Fitting a small helical binder to a bacterial HD domain protein

The surface that the binder covers is a patch of helices on an HD domain-containing protein from an unclassified Bradyrhizobium. It mixes leucine, isoleucine, valine and phenylalanine side chains with charged ones, notably arginine and glutamate. The binder is a 63-residue miniprotein of three helices.

The target sequence is: MLTVVDADFLVKQYLGDTPRANHSRFVAHIMRELAPTFSASADLWEVVGLCHDLDYFHTSNNWSQHGLVTVSWLGDNIPVEAQHAIAAHDHRTGVQADTALADVLKTADAVAVIDERLGRAAILDADRTDSYAALRRQLG

The starting binder is: MKNSKKERKIGLKLLKKEIKKLSKSSNPEEVEEIEEAIKRLVEKYGFDPVEIIKVLKEFYKKL

Structure prediction before any mutation:
């Protein structure tokens, strides 16, 4: 199973130092903070947030596959519930967001997009914000 | 610049209402309208990420 460290490495590899990487890290932060409300694994929910957009640039000309390509890359390295949530987070895939994890991911994604449009998501960059940046520096 | 404590409570209620609409919508045009409404609320009331996360926690605790 992917760890948070593995997932962040994938964010760096597939999304680089782009605003989309910052977006993914902010979604991951939201997911981790919400996981206890559902008695869910905070590590798993953070991994889901980090990974949900890995295929962003790959699917830029085929948005109906956005999320599905990420699932195909990760395969059994994430649980089936996580595979479903990533597939469902973009409505264009046609996969229904009918679990708590999928619903929360879709909502966190929308919140992160809004914060990014306001120019604030860049502050949550691992090297520049308080709690997430400290965690990221600690992990490495 | 800063909203009063009462005004911020009103803003938080409005934000929760829009988040509820967002979680129920699968129509892309409707989602864009809701996102724009949330953006305006965040701008008007100056909600930071910590406040937004608290709102999300409260929203999901009621479900």
């Amino acid at each position: 199973m992917l760890t948070v460290v593995d997932a962040d490495f994938l964010v760096k590899q597939y999304l680089g130092d782009t605003p989309r990487a910052n977006h993914s890290r902010f979604v991951a932060h939201i997911m981790r903070e919400l996981a206890p409300t559902f008695s869910a694994s905070a590590d798993l929910w953070e991994v889901v947030g980090l990974c949900h957009d890995l295929d962003y640039f790959h699917t830029s000309n085929n948005w109906s596959q956005h999320g599905l390509v990420t699932v195909s890359w990760l395969g059994d390295n994430i649980p089936v519930e996580a595979q479903h949530a990533i597939a469902a987070h973009d409505h264009r895939t046609g996969v229904q967001a009918d679990t708590a994890l999928a619903d929360v991911l879709k909502t966190a994604d929308a919140v992160a997009v809004i914060d990014e449009r306001l120019g604030r998501a860049a502050i949550l960059d691992a090297d520049r914000t308080d709690s997430y940046a400290a965690l990221r520096r600690q992990l490495g | 610049m800063k909203n009063s404590k009462k005004e911020r409570k009103i803003g938080l209620k409005l934000l929760k209402k829009e988040i509820k609409k967002l979680s129920k919508s699968s129509n892309p045009e409707e989602v864009e309208e809701i996102e724009e409404a949330i953006k305006r609320l965040v701008e008007k009331y100056g909600f930071d990420p910590v406040e937004i996360i608290k709102v999300l926690k409260e929203f999901y605790k009621k479900l």

Every structure and every effect on binding described here is computed, and none is measured. Each candidate is made from the best design so far and compared with it, and all substitutions are in the binder.

The first candidate is Glu36Asp, in helix 2, where the glutamate forms a salt bridge with target Arg117. The variant is predicted to bind as tightly as the starting design. Aspartate keeps the salt bridge, so the shorter acid apparently serves equally well. The starting design stays.

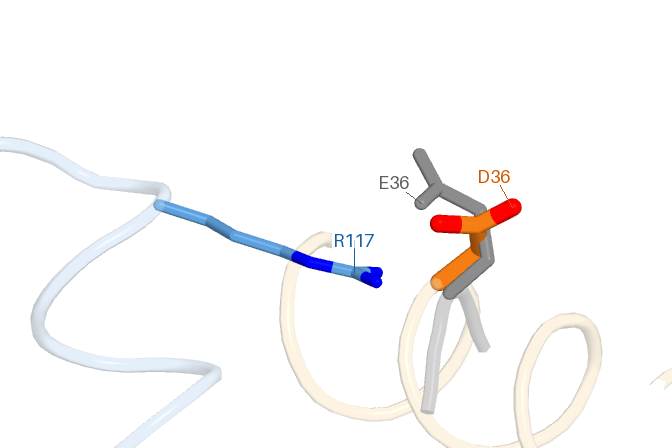
Glu36Asp beside target Arg117, with the old side chain in gray, the new one in orange and the target's residues in blue. Only one of the repeated predictions is pictured each time, with dashes for its possible hydrogen bonds; the description keeps to bonds found in a majority of the models.

Lys39Glu reverses the charge of a helix 2 residue that lies against target Arg117 and Leu118. If tested, it is expected to come out ahead of the starting design. Glu39 forms a salt bridge with Arg117 and rests on target Ile114 and Leu118. Binder Glu35 gives up its contacts with Ile114 and Arg117, while binder Ser23 gains a hydrogen bond to target Asp103. An acid may suit the nearby arginine better in this setting, although the other rearrangements could also contribute. Lys39Glu is carried forward.

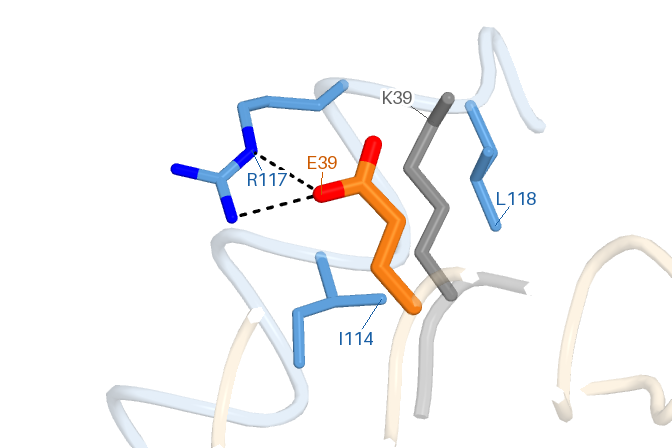
Lys39Glu with target Ile114, Arg117 and Leu118.

In helix 3, Lys57Val replaces a lysine that lies along target Glu33 and Leu34 and pairs its charge with Glu33. Judged against the best design so far, it confers diminished predicted binding. Valine still touches Leu34, but the salt bridge is gone, as is the hydrogen bond from binder Ser23. New contacts from binder Val50 and Ile53 evidently do not compensate. Lysine probably suits this spot because it offers both a nonpolar stem and a charged tip, and it is retained.

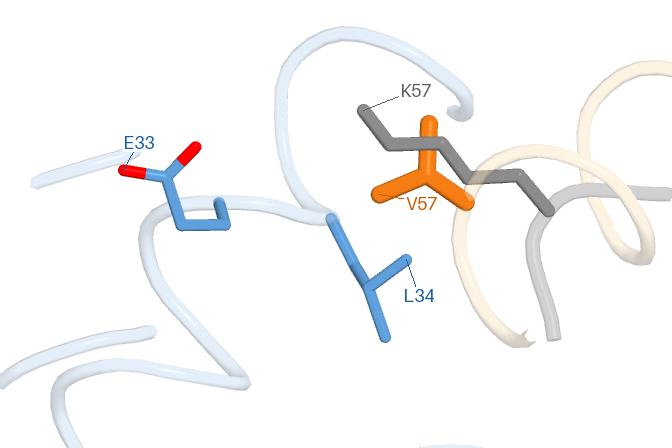
Lys57Val with target Glu33 and Leu34.

Pro28Met changes a helix 2 proline that sits against target His91. After this substitution, the binder is predicted to show much the same affinity. Methionine leans on target Arg92 instead, and binder Tyr60 adds a hydrogen bond to target Asp103. One contact seems simply to be traded for another, and the proline stays.

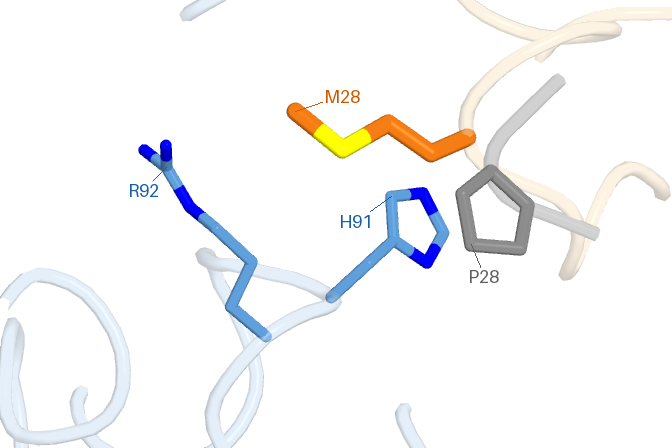
Pro28Met with target His91 and Arg92.

Ile53Leu alters the branching of a helix 3 side chain that contacts target Ile30 and Glu33. The variant is modelled to bind the target about as well as the best design so far. Leucine keeps those contacts and also reaches target Leu34, which suggests that either isomer fills the space adequately. It is not adopted.

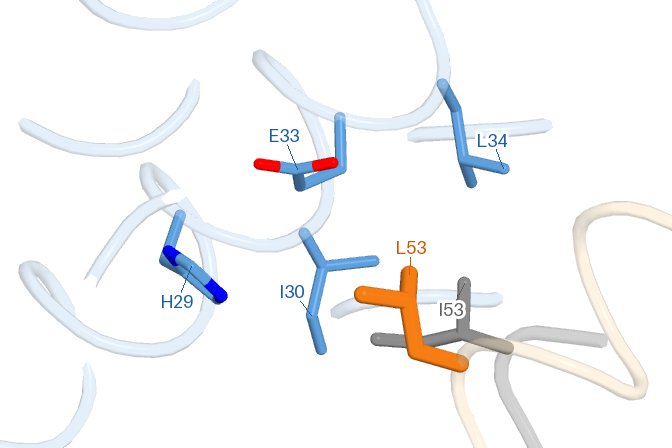
Ile53Leu with target His29, Ile30, Glu33 and Leu34.

The next candidate combines Glu35Met in helix 2 with Pro49Met in helix 3. Glu35 currently rests on target Ala110, and Pro49 on target Phe26. Carrying both substitutions, the modelled complex appears far more stable than that of the best design so far. Met35 spreads over target Ala110, Val113 and Ile114, while Met49 reaches target Phe26, Ile30, Val111, Asp115 and Leu139. Binder Leu22 settles against Ala110, and the salt bridge to target Arg117 passes from binder Glu39 to Glu32. Long, flexible, nonpolar side chains probably cover this hydrophobic surface better than an acid and a compact ring, though the gain cannot be divided between them. Both are carried forward.

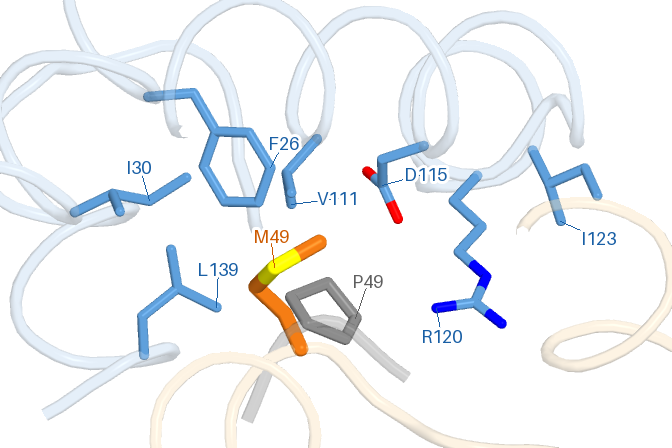
Pro49Met with target residues including Phe26, Ile30, Val111, Asp115 and Leu139.

Ile38Tyr and Lys57Tyr are made together. Ile38, in helix 2, contacts target Ile114, and Lys57 has its salt bridge to target Glu33 and its contact with Leu34. The resulting complex is predicted to hold together far less tightly. The binder shifts on the target, leaving Tyr38 just grazing target Thr107 and Tyr57 against target Arg136. Binder Ile53 comes away from target Ile30 and Glu33, and binder Tyr60 from Leu34. The rings may be too bulky for the original fit, and the Glu33 pairing is again lost, but neither substitution can be blamed alone. Both are dropped.

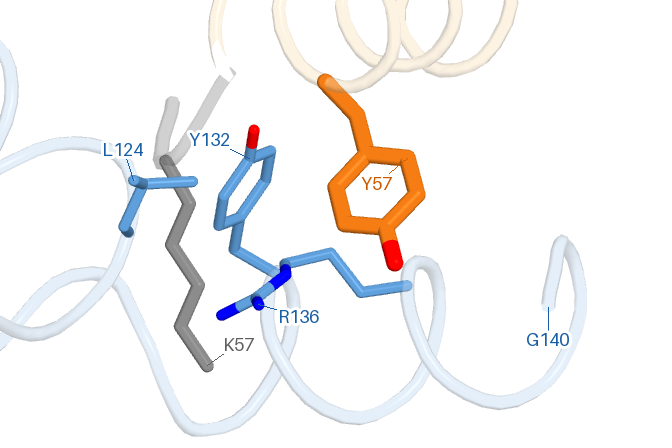
Lys57Tyr, with the old binder laid onto the new pose, near target Leu124, Tyr132, Arg136 and Gly140.

Leu56Met changes a helix 3 leucine that touches target Leu34. By prediction, it should come out ahead of the best design so far. Methionine keeps that contact and extends to target Ile30 and Thr107, and binder Tyr60 now lies against target Asp103. The longer, unbranched chain probably spans the space between these target helices better. Leu56Met is carried forward.

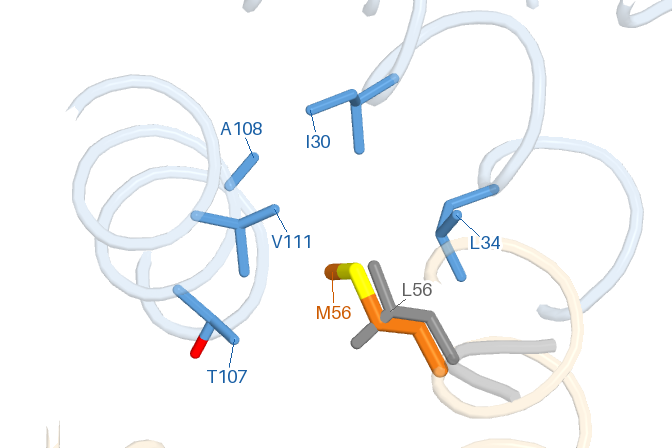
Leu56Met with target Ile30, Leu34, Thr107, Ala108 and Val111.

Lys9Glu is paired with Asp48Ser. Lys9, in helix 1, has no lasting contact with the target, and Asp48, in the loop before helix 3, only brushes target Arg120. Judged against the best design so far, the pair confers no appreciable change in predicted binding. Glu9 remains unengaged and Ser48 brushes the same arginine, so both positions seem peripheral. Neither substitution is kept.

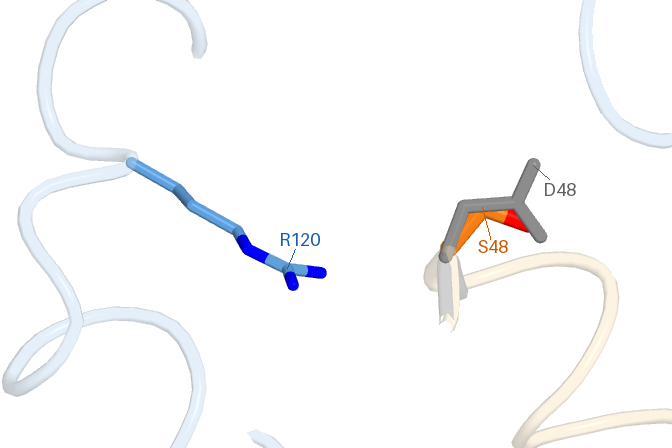
Asp48Ser, made together with Lys9Glu, beside target Arg120.

Asp48Ser is then made alone, again removing the acid that skims target Arg120. The binder is expected to show parity in affinity with the best design so far. Serine makes the same glancing contact, which suggests that opposite charges add little when they hardly meet. Asp48 stays.

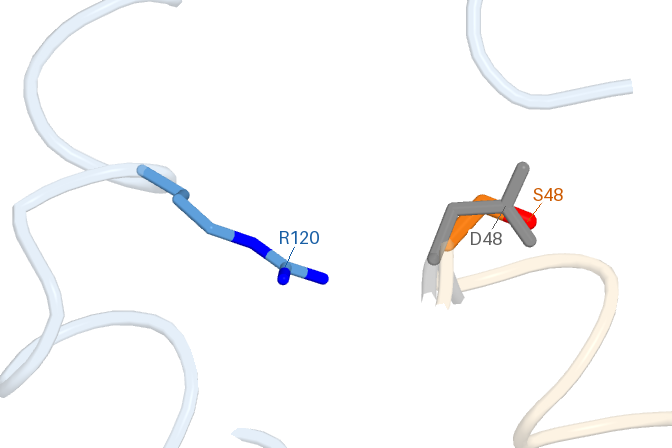
Asp48Ser on its own beside target Arg120.

Phe47Lys and Tyr60Met remove two aromatic side chains. Phe47, in the loop, is only lightly in touch with target Arg120. Tyr60, in helix 3, lies against target Phe38, Asp103 and Val104 and hydrogen bonds to Asp103 and Thr107. The variant is predicted to bind the target far worse. The binder can no longer be placed with confidence, so no new contacts can be trusted. Losing the tyrosine's ring and hydroxyl is a plausible cause, but Lys47 could also disturb the binder's fold or repel Arg120. Both are discarded.

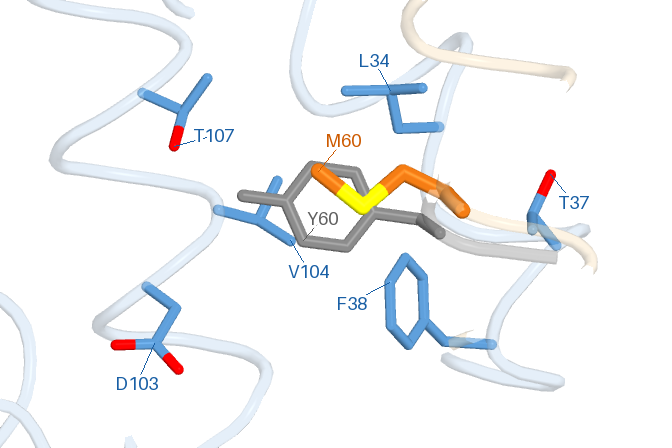
Tyr60Met with target Leu34, Thr37, Phe38, Asp103, Val104 and Thr107.

Glu43Lys reverses a charge in helix 2, where the glutamate lies on target Leu118. Carrying it, the modelled complex appears as stable as before. Lysine lies on the same leucine, so the contact probably depends on the nonpolar stem that both residues share. Glu43 is retained.

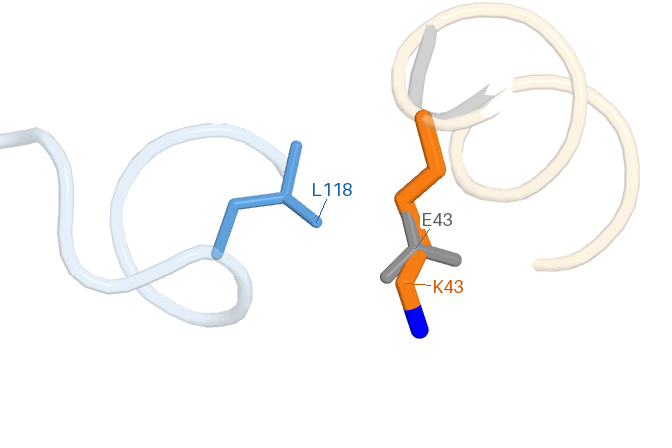
Glu43Lys with target Leu118.

Glu39Lys restores the original lysine and is combined with Lys61Arg. Glu39 now rests on target Ile114, Arg117 and Leu118, while Lys61, in helix 3, just reaches target Thr37. This variant is predicted to bind as tightly as the best design so far. Both new side chains keep the contacts of the old ones. With binder Glu32 having taken over the salt bridge to Arg117, the charge at position 39 may no longer matter much. Neither substitution is adopted.

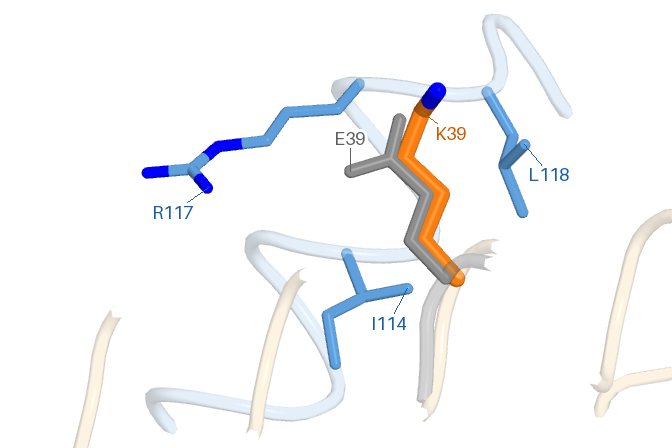
Glu39Lys with target Ile114, Arg117 and Leu118.

Met35Gln and Met56Ile come next. Met35 covers target Ala110, Val113 and Ile114, and Met56 spans target Ile30, Leu34 and Thr107. If tested, the pair is expected to fall far behind the best design so far. Gln35 hydrogen bonds to the backbone of Ala110 and still touches Ile114, but loses Val113. Ile56 contacts Leu34 and target Val111, but neither Ile30 nor Thr107. A polar group on a nonpolar patch and a shorter, branched chain could each contribute to the loss. Both methionines stay.

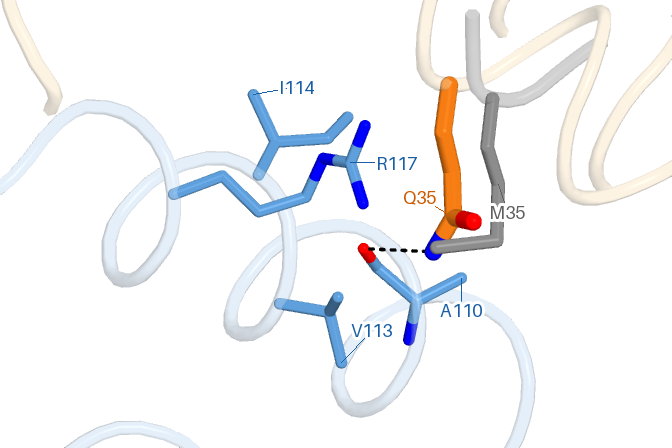
Met35Gln with target Ala110, Val113, Ile114 and Arg117.

Leu22Asp, in helix 1, is combined with Met35Arg. Both old residues touch target Ala110, and Met35 also covers Val113 and Ile114. Judged against the best design so far, the pair confers greatly diminished predicted binding. Asp22 makes a backbone hydrogen bond with target Lys106, Arg35 keeps only Ala110, and binder Glu32 loses its salt bridge to target Arg117. Charges probably suit this nonpolar patch poorly, and Arg35 may also repel Arg117, but the two substitutions are not separated. Both are dropped.

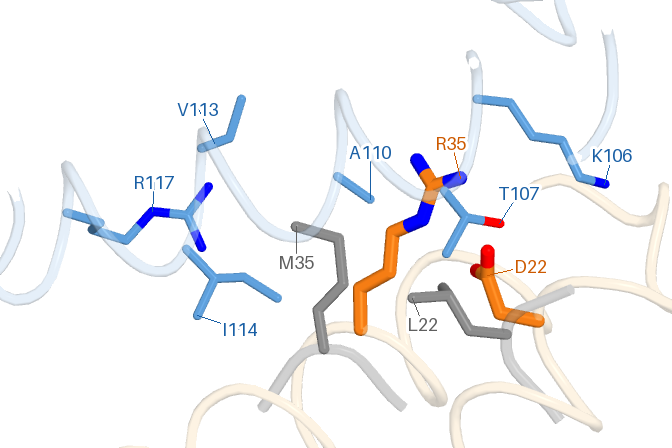
Met35Arg and Leu22Asp with target Lys106, Thr107, Ala110, Val113, Ile114 and Arg117.

Val42Ile slightly enlarges a helix 2 residue that sits on target Leu118. Afterwards, the computed affinity is on a par with that of the best design so far. Isoleucine touches the same leucine, and its extra carbon apparently finds nothing more to cover. Val42 stays.

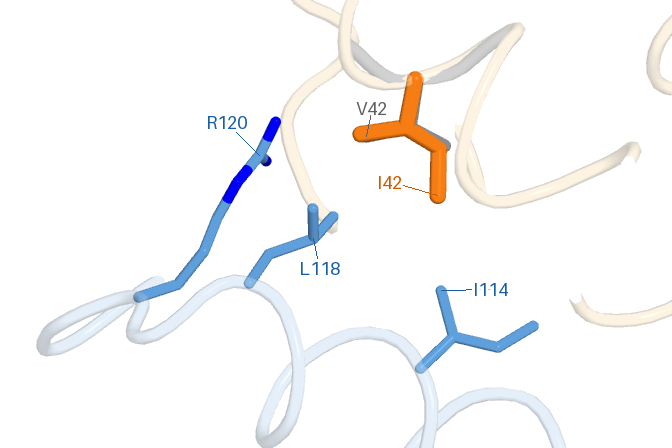
Val42Ile with target Ile114, Leu118 and Arg120.

Glu39Gln neutralizes the side chain lying on target Ile114, Arg117 and Leu118. The variant is predicted to bind the target about as well. Glutamine keeps Ile114 and Leu118 but leaves Arg117, supporting the inference that this position now works mainly through its stem. Glu39 is retained.

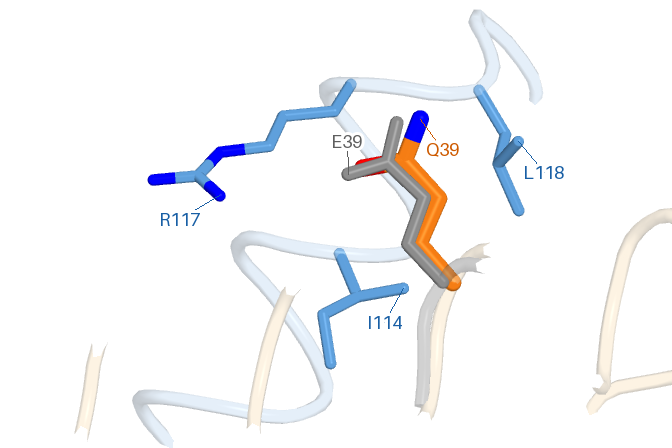
Glu39Gln with target Ile114, Arg117 and Leu118.

Pro28Gly removes the ring that sits against target His91. With it, the modelled complex appears as stable as that of the best design so far. Glycine hardly reaches His91, while binder Ser23 gains a backbone hydrogen bond with target Lys106 and binder Met56 touches target Ala108. Since methionine and glycine are both tolerated here, the His91 contact seems dispensable. The proline stays.

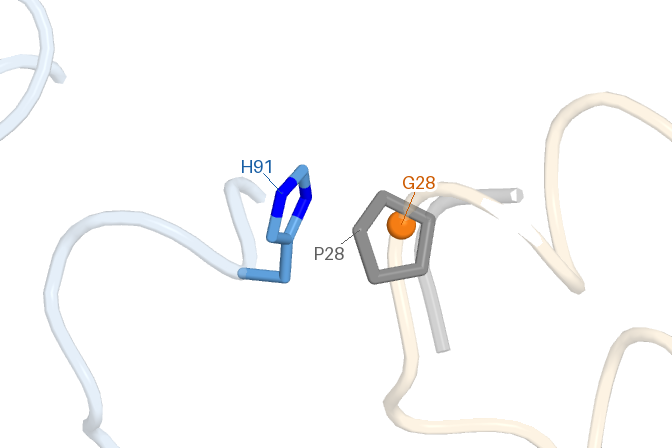
Pro28Gly with target His91.

The best design overall carries Glu35Met, Lys39Glu, Pro49Met and Leu56Met. It is predicted to bind far better than the starting design, with a confidently modelled interface.

Its sequence is: MKNSKKERKIGLKLLKKEIKKLSKSSNPEEVEEIMEAIERLVEKYGFDMVEIIKVMKEFYKKL

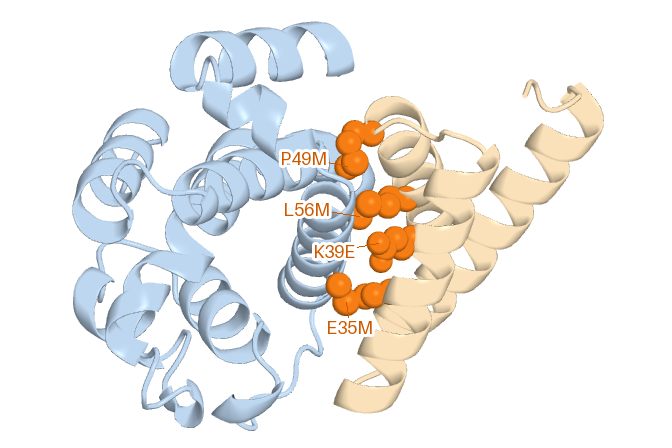
The whole final complex, with the target in pale blue, the binder in pale orange and the side chains that differ from the start as orange spheres.

The predictions favor a binder that covers this target's nonpolar surface with long, flexible side chains. Methionine is favored at binder position 56, across target Ile30, Leu34 and Thr107. It is also favored, as a pair, at position 35, over target Ala110, Val113 and Ile114, and position 49, against target Phe26 and Val111. Aliphatic residues at binder positions 22, 38, 42, 52 and 53 complete the cover, with modest variation tolerated at 42 and 53.

Among polar contacts, the predictions favor binder Lys57 opposite target Glu33, and the best design also keeps an acid paired with target Arg117 and Tyr60 hydrogen bonded to target Asp103 and Thr107. Binder positions 9, 28, 36, 43, 48 and 61 accept the substitutions tried, as does 39 once Glu32 pairs with the arginine. The predictions argue against losing Lys57 and, on the evidence of paired substitutions, against polar or charged residues at 22 and 35, isoleucine at 56, a bulky ring at 38, and replacing Phe47 and Tyr60 together.